The starting design was a 94-residue minibinder set against a cytoplasmic protein from Clavibacter.

Target sequence: MQTFLPYPDLAASMAVLDDKRLGKQRVETLQVMKALIVPGYGWQSHPVTRMWRGYRPALMEYQEATCAEWTRRGFADTCFEKTLAILAEVPEDLTAYTEGRFPQPPWWGREDMHRSHRSKLLAKAPELYRPAFPADPDDLDYVWPGASA

Starting binder sequence: MKSFSAEEKAQILKRLTKVLNRIISSFDILEKAGKYDKESKEIKMAILKFLAKKFKRYANSGQGDTIEKIIDHFDRYNFSEVQEEFKEILEELK

The two are predicted to dock like this:
């Protein structure tokens, strides 16, 4: 369970993910949104859920980029609208997202976090990711910023 | 007191149009893939109605009339017709 962000640039991050990771990312981002909003849903204490607490419109923008790259590759997607329907249960967040007026999480741009994501991608599929991350280590643990409000 | 400038309203409308168009443009991909189901249609319709009300708040009277027509007769439109109506709205914003 992760929201992969190998770079601070959303489009670059989605472009570098292989089909398997990108495809799963849409589903896992939907699950994180449910964990933030739906009472009694699983994953509510997971570090990834804590990272996005207070930043649901930003998570929706993350999902927008993830699903946009998936459909650009020619694949069908239902995760964008399902995630947006969950966000709509909080009208202020839906308004913020649709108006484009919301803060980014404070951990966005921390190199230690982005590098830990590149490192895990290398560990998972070195043949796929070493060309994109030629100098990064493959043995770092995830950095989980404590992203509470 | 939420007062937006003409430029701010135009930026909000462009973003709303982008979100609406993304939802609508996925109909064709889902239909071609044979993956369109009742739940996905119901979710899309509910979101489109909500976003159309938001769009009408910021749109000029001509765009508001077009959006109201889509809302009132949404079950009469096929996906291509809805997509074409929003394409026309996008041209009016240029």
């Amino acid at each position: 369970m992760q929201t992969f962000l190998p770079y601070p640039d959303l489009a670059a991050s989605m472009a570098v993910l292989d089909d398997k990771r990108l495809g799963k990312q849409r589903v896992e981002t939907l699950q994180v949104m449910k964990a933030l909003i739906v009472p009694g849903y699983g994953w509510q204490s997971h570090p990834v859920t804590r990272m996005w607490r207070g930043y649901r419109p930003a998570l929706m923008e993350y999902q927008e980029a993830t699903c946009a790259e998936w459909t650009r590759r020619g694949f069908a997607d239902t995760c964008f609208e399902k995630t947006l329907a969950i966000l709509a249960e909080v009208p202020e967040d839906l308004t913020a997202y649709t108006e484009g007026r919301f803060p980014q999480p404070p951990w966005w741009g921390r190199e230690d976090m982005h590098r830990s994501h590149r490192s895990k991608l290398l560990a998972k599929a070195p043949e796929l990711y070493r060309p994109a991350f030629p100098a990064d280590p493959d043995d770092l643990d995830y950095v989980w910023p404590g992203a509470s409000a | 007191m939420k007062s937006f400038s003409a430029e701010e309203k135009a930026q909000i409308l462009k973003r709303l149009t982008k979100v609406l168009n993304r939802i609508i443009s996925s109909f064709d991909i889902l239909e071609k893939a044979g993956k369109y189901d009742k739940e996905s249609k119901e979710i899309k319709m509910a979101i489109l109605k909500f976003l159309a009300k938001k769009f009408k708040r910021y749109a000029n009277s001509g765009q508001g009339d077009t959006i109201e027509k889509i809302i009132d007769h949404f079950d009469r439109y096929n996906f291509s017709e809805v997509q074409e109506e929003f394409k026309e709205i996008l041209e009016e914003l240029k």

All structures and binding effects described here were computed, and none should be taken as an experimental result.

The binder lay against the target with its first two helices. Helix 1 ran from the target's E99 and Y97, past E64 and F80, to the loop holding A76 and T78, with the binder's R15 and K18 forming salt bridges to E64. Helix 2 gathered S40, I43, K44 and I47 around the target's E81, then continued toward L94, T95 and E99. This design was the first running best. All mutations below are in the binder, and the residues they contact are the target's.

## Trial 1: K18L and S26D

Both mutations fell in helix 1, where K18 paired with E64 and S26 grazed E81. With them, the target was predicted to be held more weakly, and they were dropped. No reliable pose emerged. Leucine could not keep the salt bridge, and aspartate may have been repelled by E81.

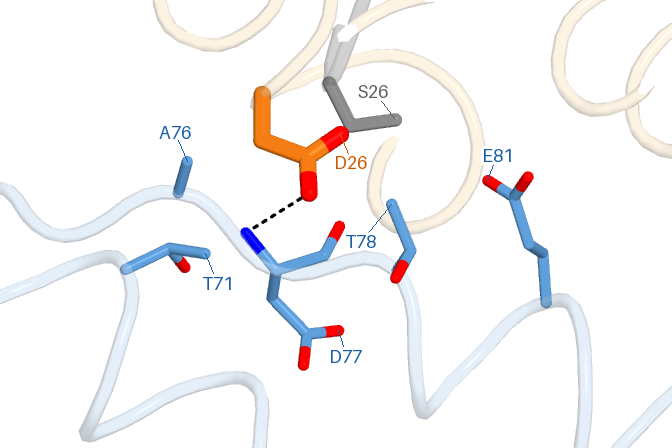
S26D near the target's D77, T78 and E81, with the old side chain gray, the new one orange and target residues blue. Here and below, any dashes link polar atoms that lie close in one sampled model; the text follows the consensus of the predictions, so the two can differ.

## Trial 2: S40P and I43W

In helix 2, S40 hydrogen-bonded to E81 and I43 rested against it. The pair amounted to a downgrade in predicted binding and was discarded. The binder could not be placed with confidence. Proline has no hydroxyl to offer, and tryptophan may have been too bulky here.

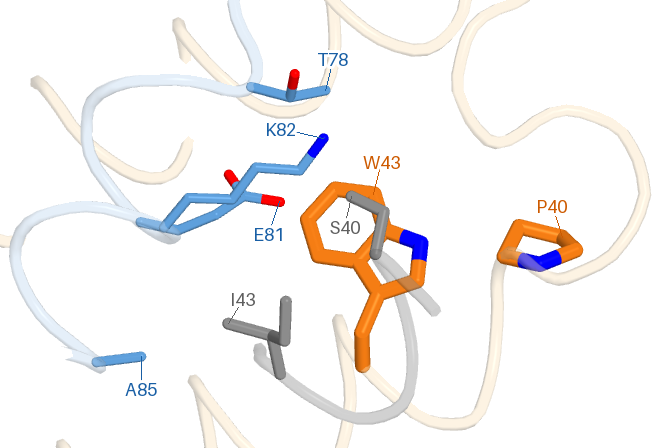
I43W and S40P, laid onto the earlier pose, beside the target's T78, E81, K82 and A85.

## Trial 3: L16I and K18R

L16 lay against T98, and K18 formed its salt bridge with E64. The variant was computed to be a better binder and became the running best. I16 only brushed T98, while R18 kept the bridge. R15 switched from E64 to E61, and V19 gained contact with F80. Giving each arginine its own glutamate may have suited this acidic helix.

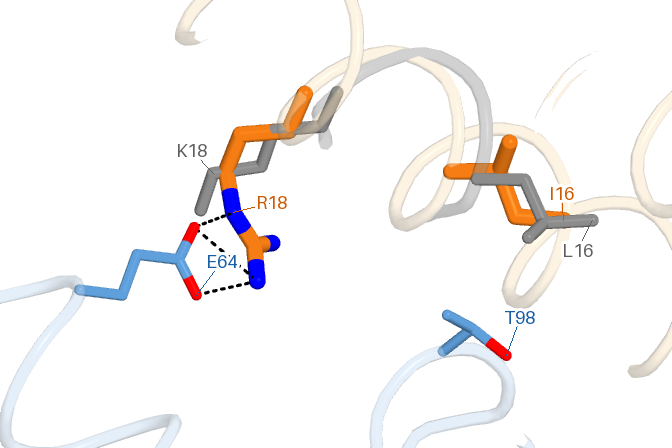
K18R and L16I with the target's E64 and T98.

## Trial 4: K2E, I12K and L51K

K2, in the opening loop, sat near the like-charged R101. I12 in helix 1 leaned on E99, and L51 in helix 2 skimmed T98. These mutations disfavored binding in the model and were not kept. The pose changed, and none of the new residues held a steady contact. Charging two hydrophobic positions may have outweighed any relief of repulsion.

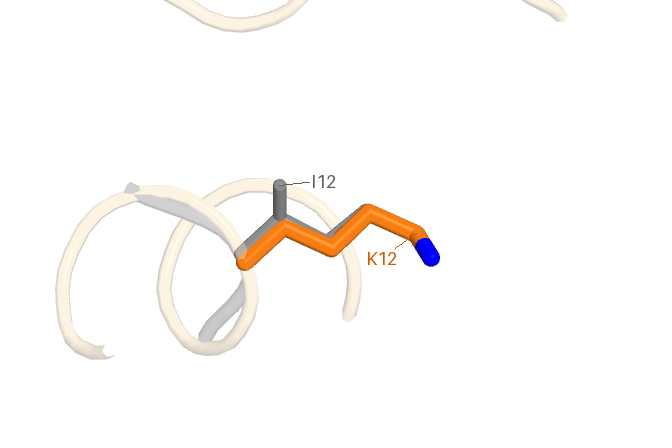
I12K, with the old binder laid onto the new pose and no target residue near enough to draw.

## Trial 5: R22Q and I23S

In helix 1, R22 lay on A68 and F80 and hydrogen-bonded to T71, while I23 also touched F80. The predicted effect was destabilizing for binding, so the running best stood. Q22 kept the packing and bonded to the E64 backbone instead, and S23 bonded to E81. Lost hydrophobic cover on F80 was one possible cost.

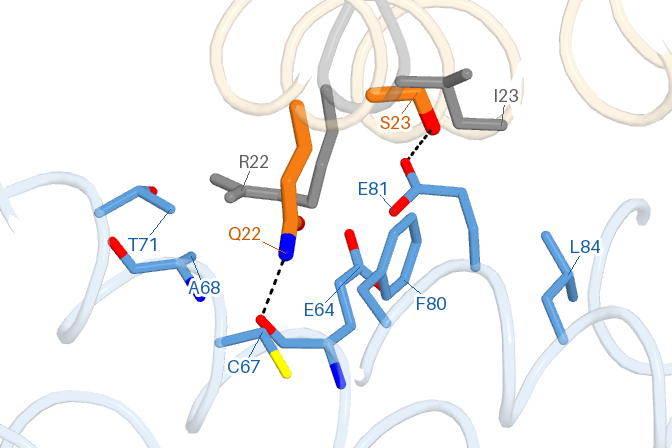
R22Q and I23S among the target's E64, A68, T71, F80 and E81.

## Trial 6: V19L and R22Q

V19 sat against F80 and Y97, and R22 against A68, T71 and F80. According to the model, the pair likely enhanced binding, and it became the running best. L19 spanned E64 and Y97, and Q22 again bonded to the E64 backbone. Since trial 5 shared R22Q, the difference lay in adding leucine at 19, keeping isoleucine at 23, or both.

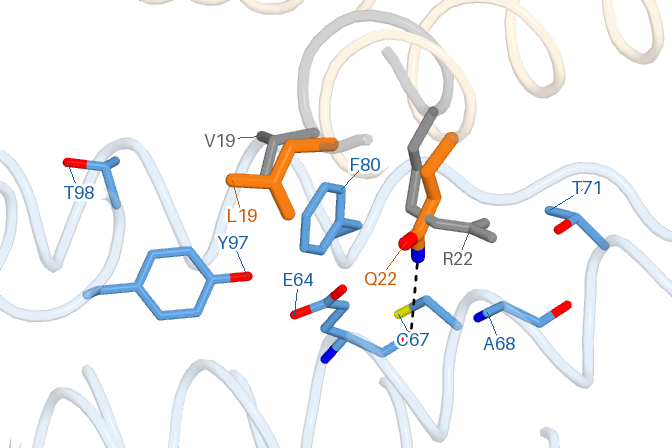
R22Q and V19L with the target's E64, A68, F80 and Y97.

## Trial 7: I12V and R15L

I12 rested on E99. R15 paired with E61, bonded to the Y97 backbone and lay along Y97, G100 and F102. Had these mutations been adopted, the predicted hold on the target would have been far weaker. No dependable pose was found. Leucine could make neither of the arginine's polar interactions, which seemed the likelier loss.

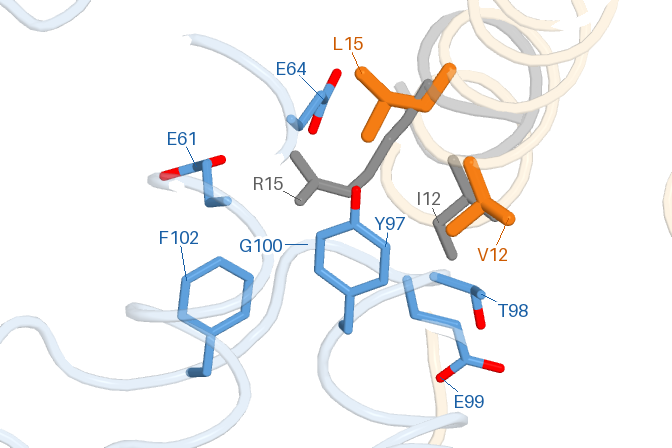
R15L and I12V, laid onto the earlier pose, near the target's E61, Y97, E99 and F102.

## Trial 8: D37F and Y58K

D37, in a binder loop, had no lasting target contact, and Y58 in helix 2 hydrogen-bonded to E99. This was a large downgrade in computed binding and was rejected. The pose became uncertain. The old contacts did not explain so large an effect, though the binder's own fold may have suffered.

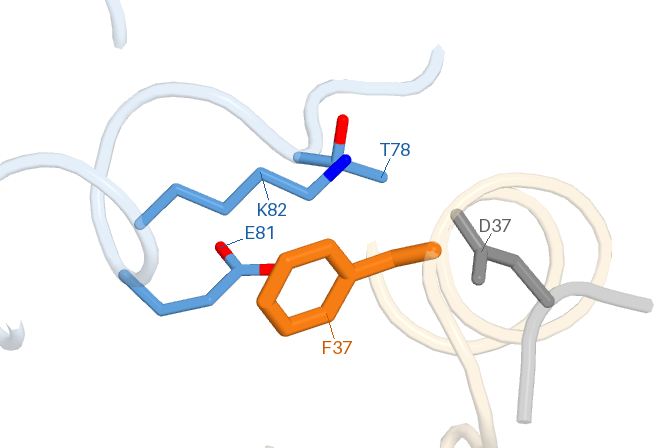
D37F, laid onto the earlier pose, near the target's T78, E81 and K82.

## Trial 9: E8A and K54H

E8 in helix 1 formed a salt bridge with R101. K54 in helix 2 formed one with E99 and touched T98. The variant was modelled as a worse binder and was set aside. A8 hardly reached R101, and H54 stayed on T98 but offered E99 a hydrogen bond instead. Giving up both charge pairs plausibly accounted for the decline.

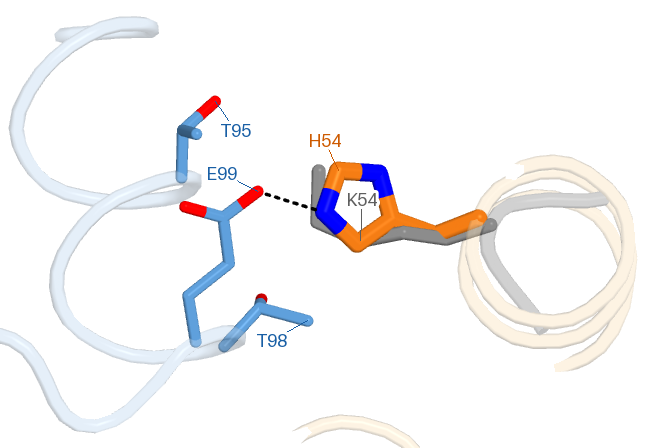
K54H beside the target's T95, T98 and E99.

## Trial 10: I23S and Y58F

I23 packed against F80, and Y58 hydrogen-bonded to E99. Together the mutations favored predicted binding, making this the running best. S23 bonded to E81, F58 barely met E99, and the binder's S40 and I43 picked up K82. I23S had been part of the weaker prediction in trial 5, so its value may have depended on context, such as L19, or the gain may have come from Y58F.

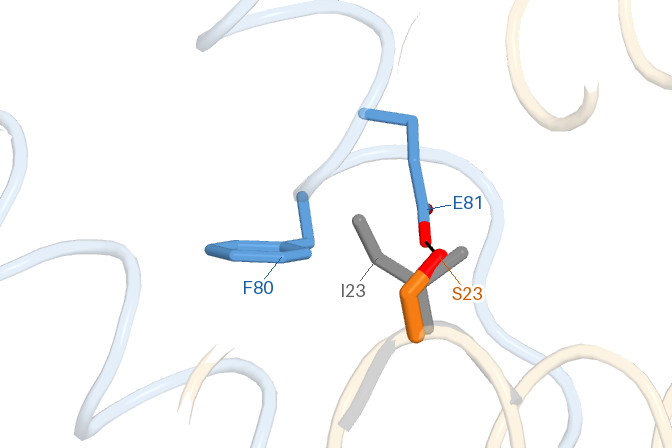
I23S with the target's F80 and E81.

## Trial 11: Q22V and I29H

Q22 bonded to the E64 backbone and lay on A68 and F80. Farther along helix 1, I29 covered T71, G74, F75 and A76. The computed verdict was strongly destabilizing for binding, and neither mutation was retained. V22 touched only F80. H29 packed on T71 and bonded to its backbone but left the loop. Both sites apparently needed the coverage they had lost.

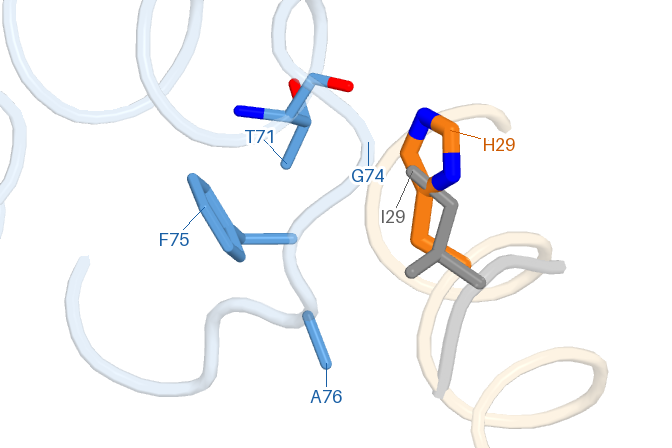
I29H against the target's T71, G74, F75 and A76.

## Trial 12: I43T and F50L

In helix 2, I43 lay on E81 and K82, and F50 on L94. The model indicated that this pair likely strengthened binding, and it was carried forward. Both smaller residues kept their partners, while the binder's K54 moved from E99 to pack on L94 and bond to T95. Threonine may have suited its charged neighbors, and leucine may have made room for K54.

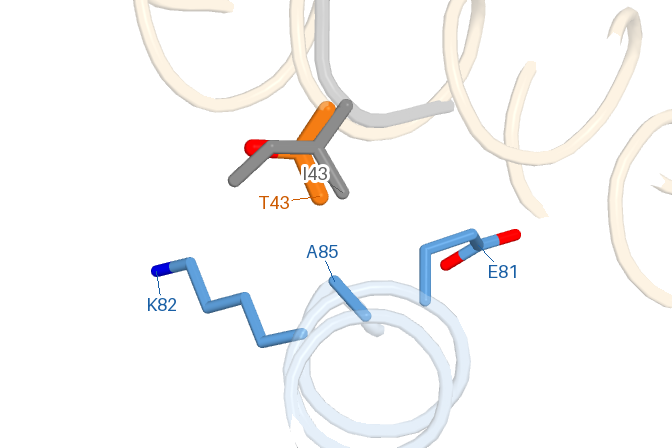
I43T near the target's E81, K82 and A85.

## Trial 13: S25I, S40D and Q83K

S40 rested on T78, while S25 in helix 1 and Q83 in helix 4 had no persistent target contact. With these mutations, the target was expected to be held more tightly, and the variant became the running best. D40 stayed on T78 and added a salt bridge to K82, I25 grazed T71, and K83 remained out of contact. The new charge pair was the most visible explanation, though it was not tested alone.

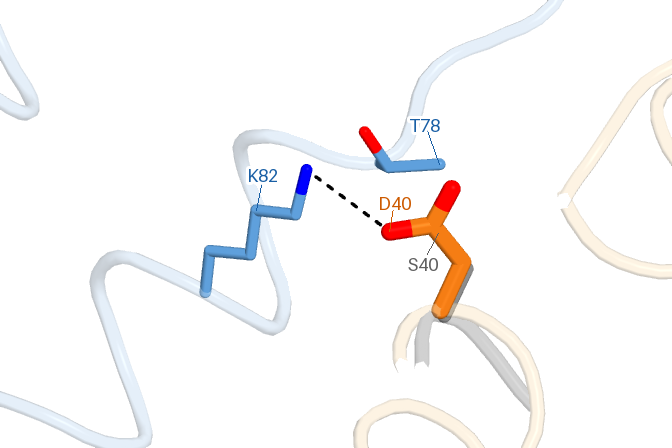
S40D with the target's T78 and K82.

## Trial 14: L19M and S26Y

L19 lay on E64 and Y97, and S26 hydrogen-bonded to the D77 backbone. The pair counted as a steep downgrade in predicted binding and was dropped. M19 reached F80, L84, Y97 and T98, and Y26 lay on T78 and E81. However, the binder's Q22 lost E64 and A68, and I29 lost T71. The larger side chains may have pushed helix 1 out of its seat.

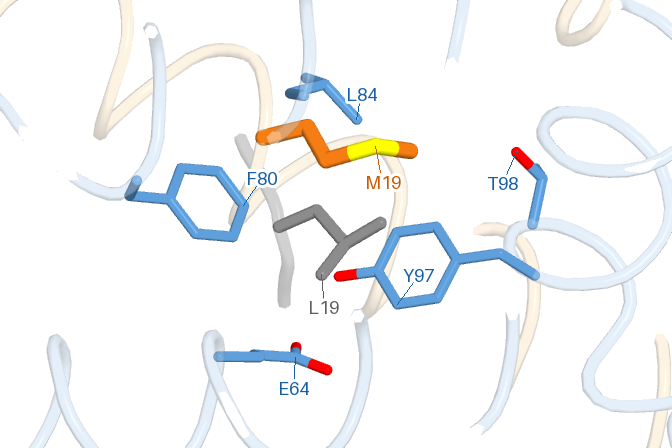
L19M among the target's E64, F80, L84, Y97 and T98.

## Trial 15: E8Q, R15L and L50I

E8 paired with R101, R15 held E61 and the Y97 backbone, and L50 packed on L94. The variant came out as a worse binder in the prediction and was discarded. Q8 lost steady contact, L15 touched only T98, and I50 just skimmed A88 and L94. As in trials 7 and 9, removing salt bridges at this end of helix 1 was a likely cost.

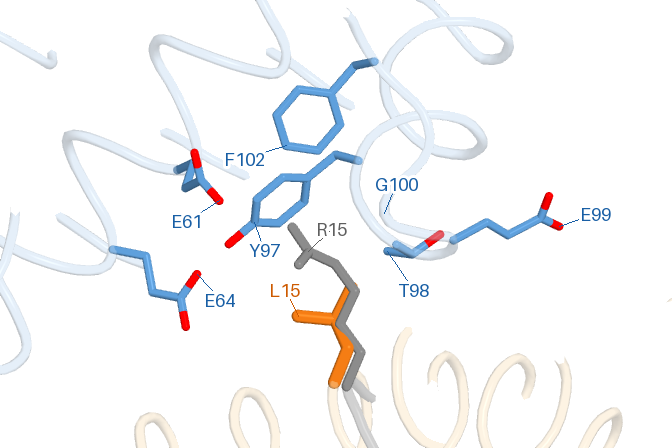
R15L near the target's E61, Y97, T98 and G100.

## Trial 16: Q22F and S26I

Q22 and S26 hydrogen-bonded to the backbone at E64 and D77, respectively, and Q22 also lay on A68 and F80. The mutations strongly disfavored modelled binding and were not adopted. No trustworthy pose remained. Neither new side chain could form those bonds, and their bulk may have crowded the interface.

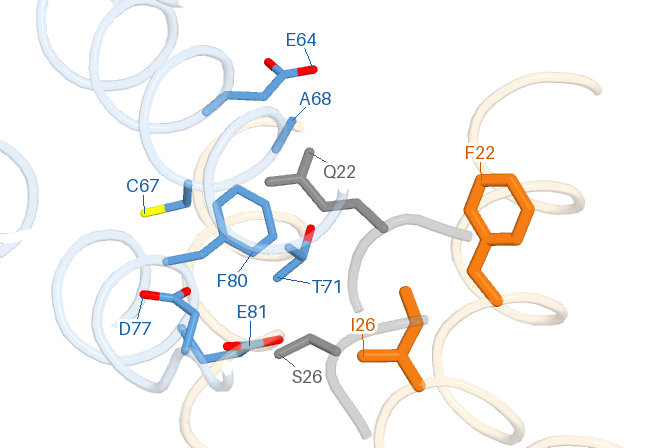
Q22F and S26I, laid onto the earlier pose, by the target's E64, A68, D77 and F80.

## Trial 17: L19I and R57E

L19 sat against E64 and Y97, and R57 in helix 2 formed a salt bridge with E99. The change was computed to destabilize binding, leaving the running best in place. I19 touched F80 and Y97, as valine once had, and E57 put a negative charge beside E99. Turning attraction into repulsion was the simplest explanation, though position 19 may have contributed.

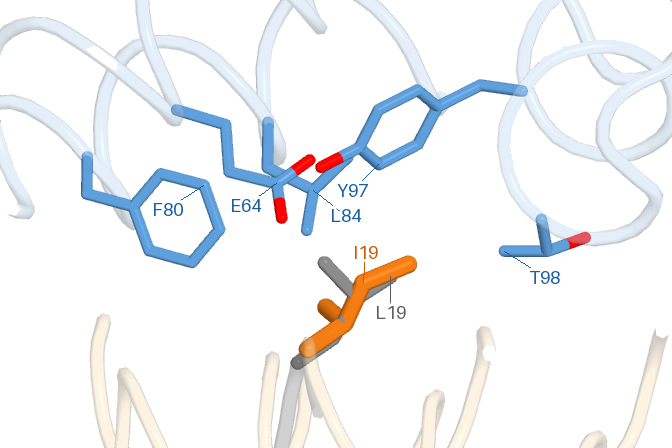
L19I with the target's E64, F80 and Y97.

## Trial 18: I16T and S26T

I16 lightly touched T98, and S26 bonded to the D77 backbone. By the model's account, the pair likely diminished binding greatly, and it was rejected. T16 still brushed T98, but T26 left D77 to pack on T71 and bond to E81. The binder's Q22 lost F80, and I29 lost G74 and F75. Even one extra methyl at 26 may have shifted the helix, although a polar residue at 16 could also have unsettled the fold.

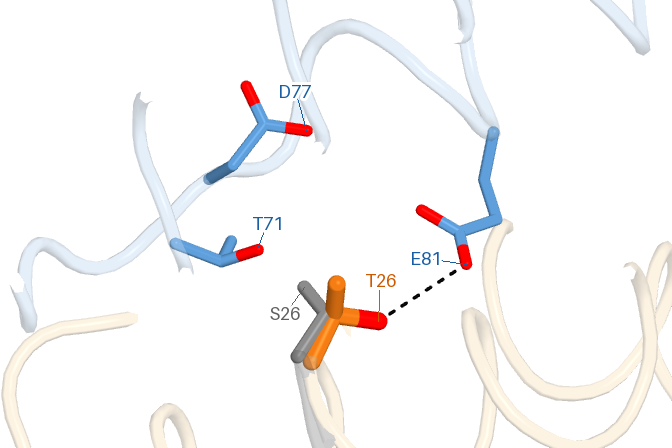
S26T among the target's T71, D77 and E81.

## The best design and what the target wants

The best design came from trial 13 and carried L16I, K18R, V19L, R22Q, I23S, S25I, S40D, I43T, F50L, Y58F and Q83K. It had a confidently modelled interface and was predicted to bind far better than the start.

Final binder sequence: MKSFSAEEKAQILKRITRLLNQSIISFDILEKAGKYDKEDKETKMAILKLLAKKFKRFANSGQGDTIEKIIDHFDRYNFSEVKEEFKEILEELK

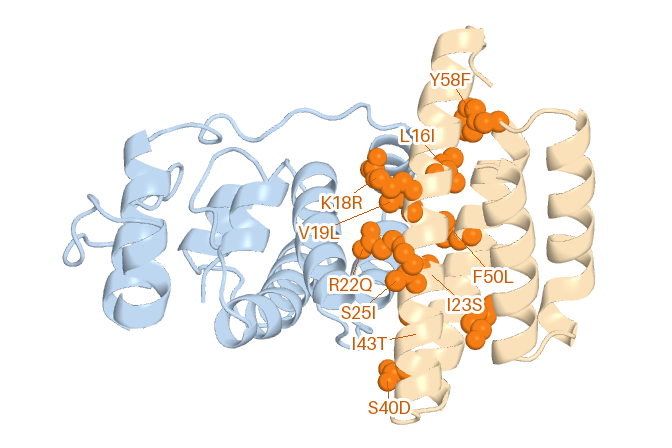
The final complex, with the target pale blue, the binder pale orange and side chains that differ from the start as orange spheres.

Mutations always came in groups, so preferences at single positions remain inferences. The predictions favored matching the target's charges: binder arginines at 15, 18 and 57 for E61, E64 and E99, lysine at 44 for E81, glutamate at 8 for R101 and aspartate at 40 for K82.

In the middle of helix 1, they favored glutamine at 22 and serine at 26 for bonds to the target's backbone, with serine at 23 facing E81 once L19 and F58 were present. Every variant that replaced S26 had weaker predicted binding.

For packing, they favored medium-sized aliphatic residues: L19 on the target's E64 and Y97, I29 on the G74 to A76 loop, I47 on L84 and A85, and L50 on L94, with the smaller, polar T43 beside E81 and K82. They argued against stripping the salt bridges from helix 1, placing an acid next to E99, charging positions 12 and 51 together, and putting aromatic bulk at 22, 26 or 43.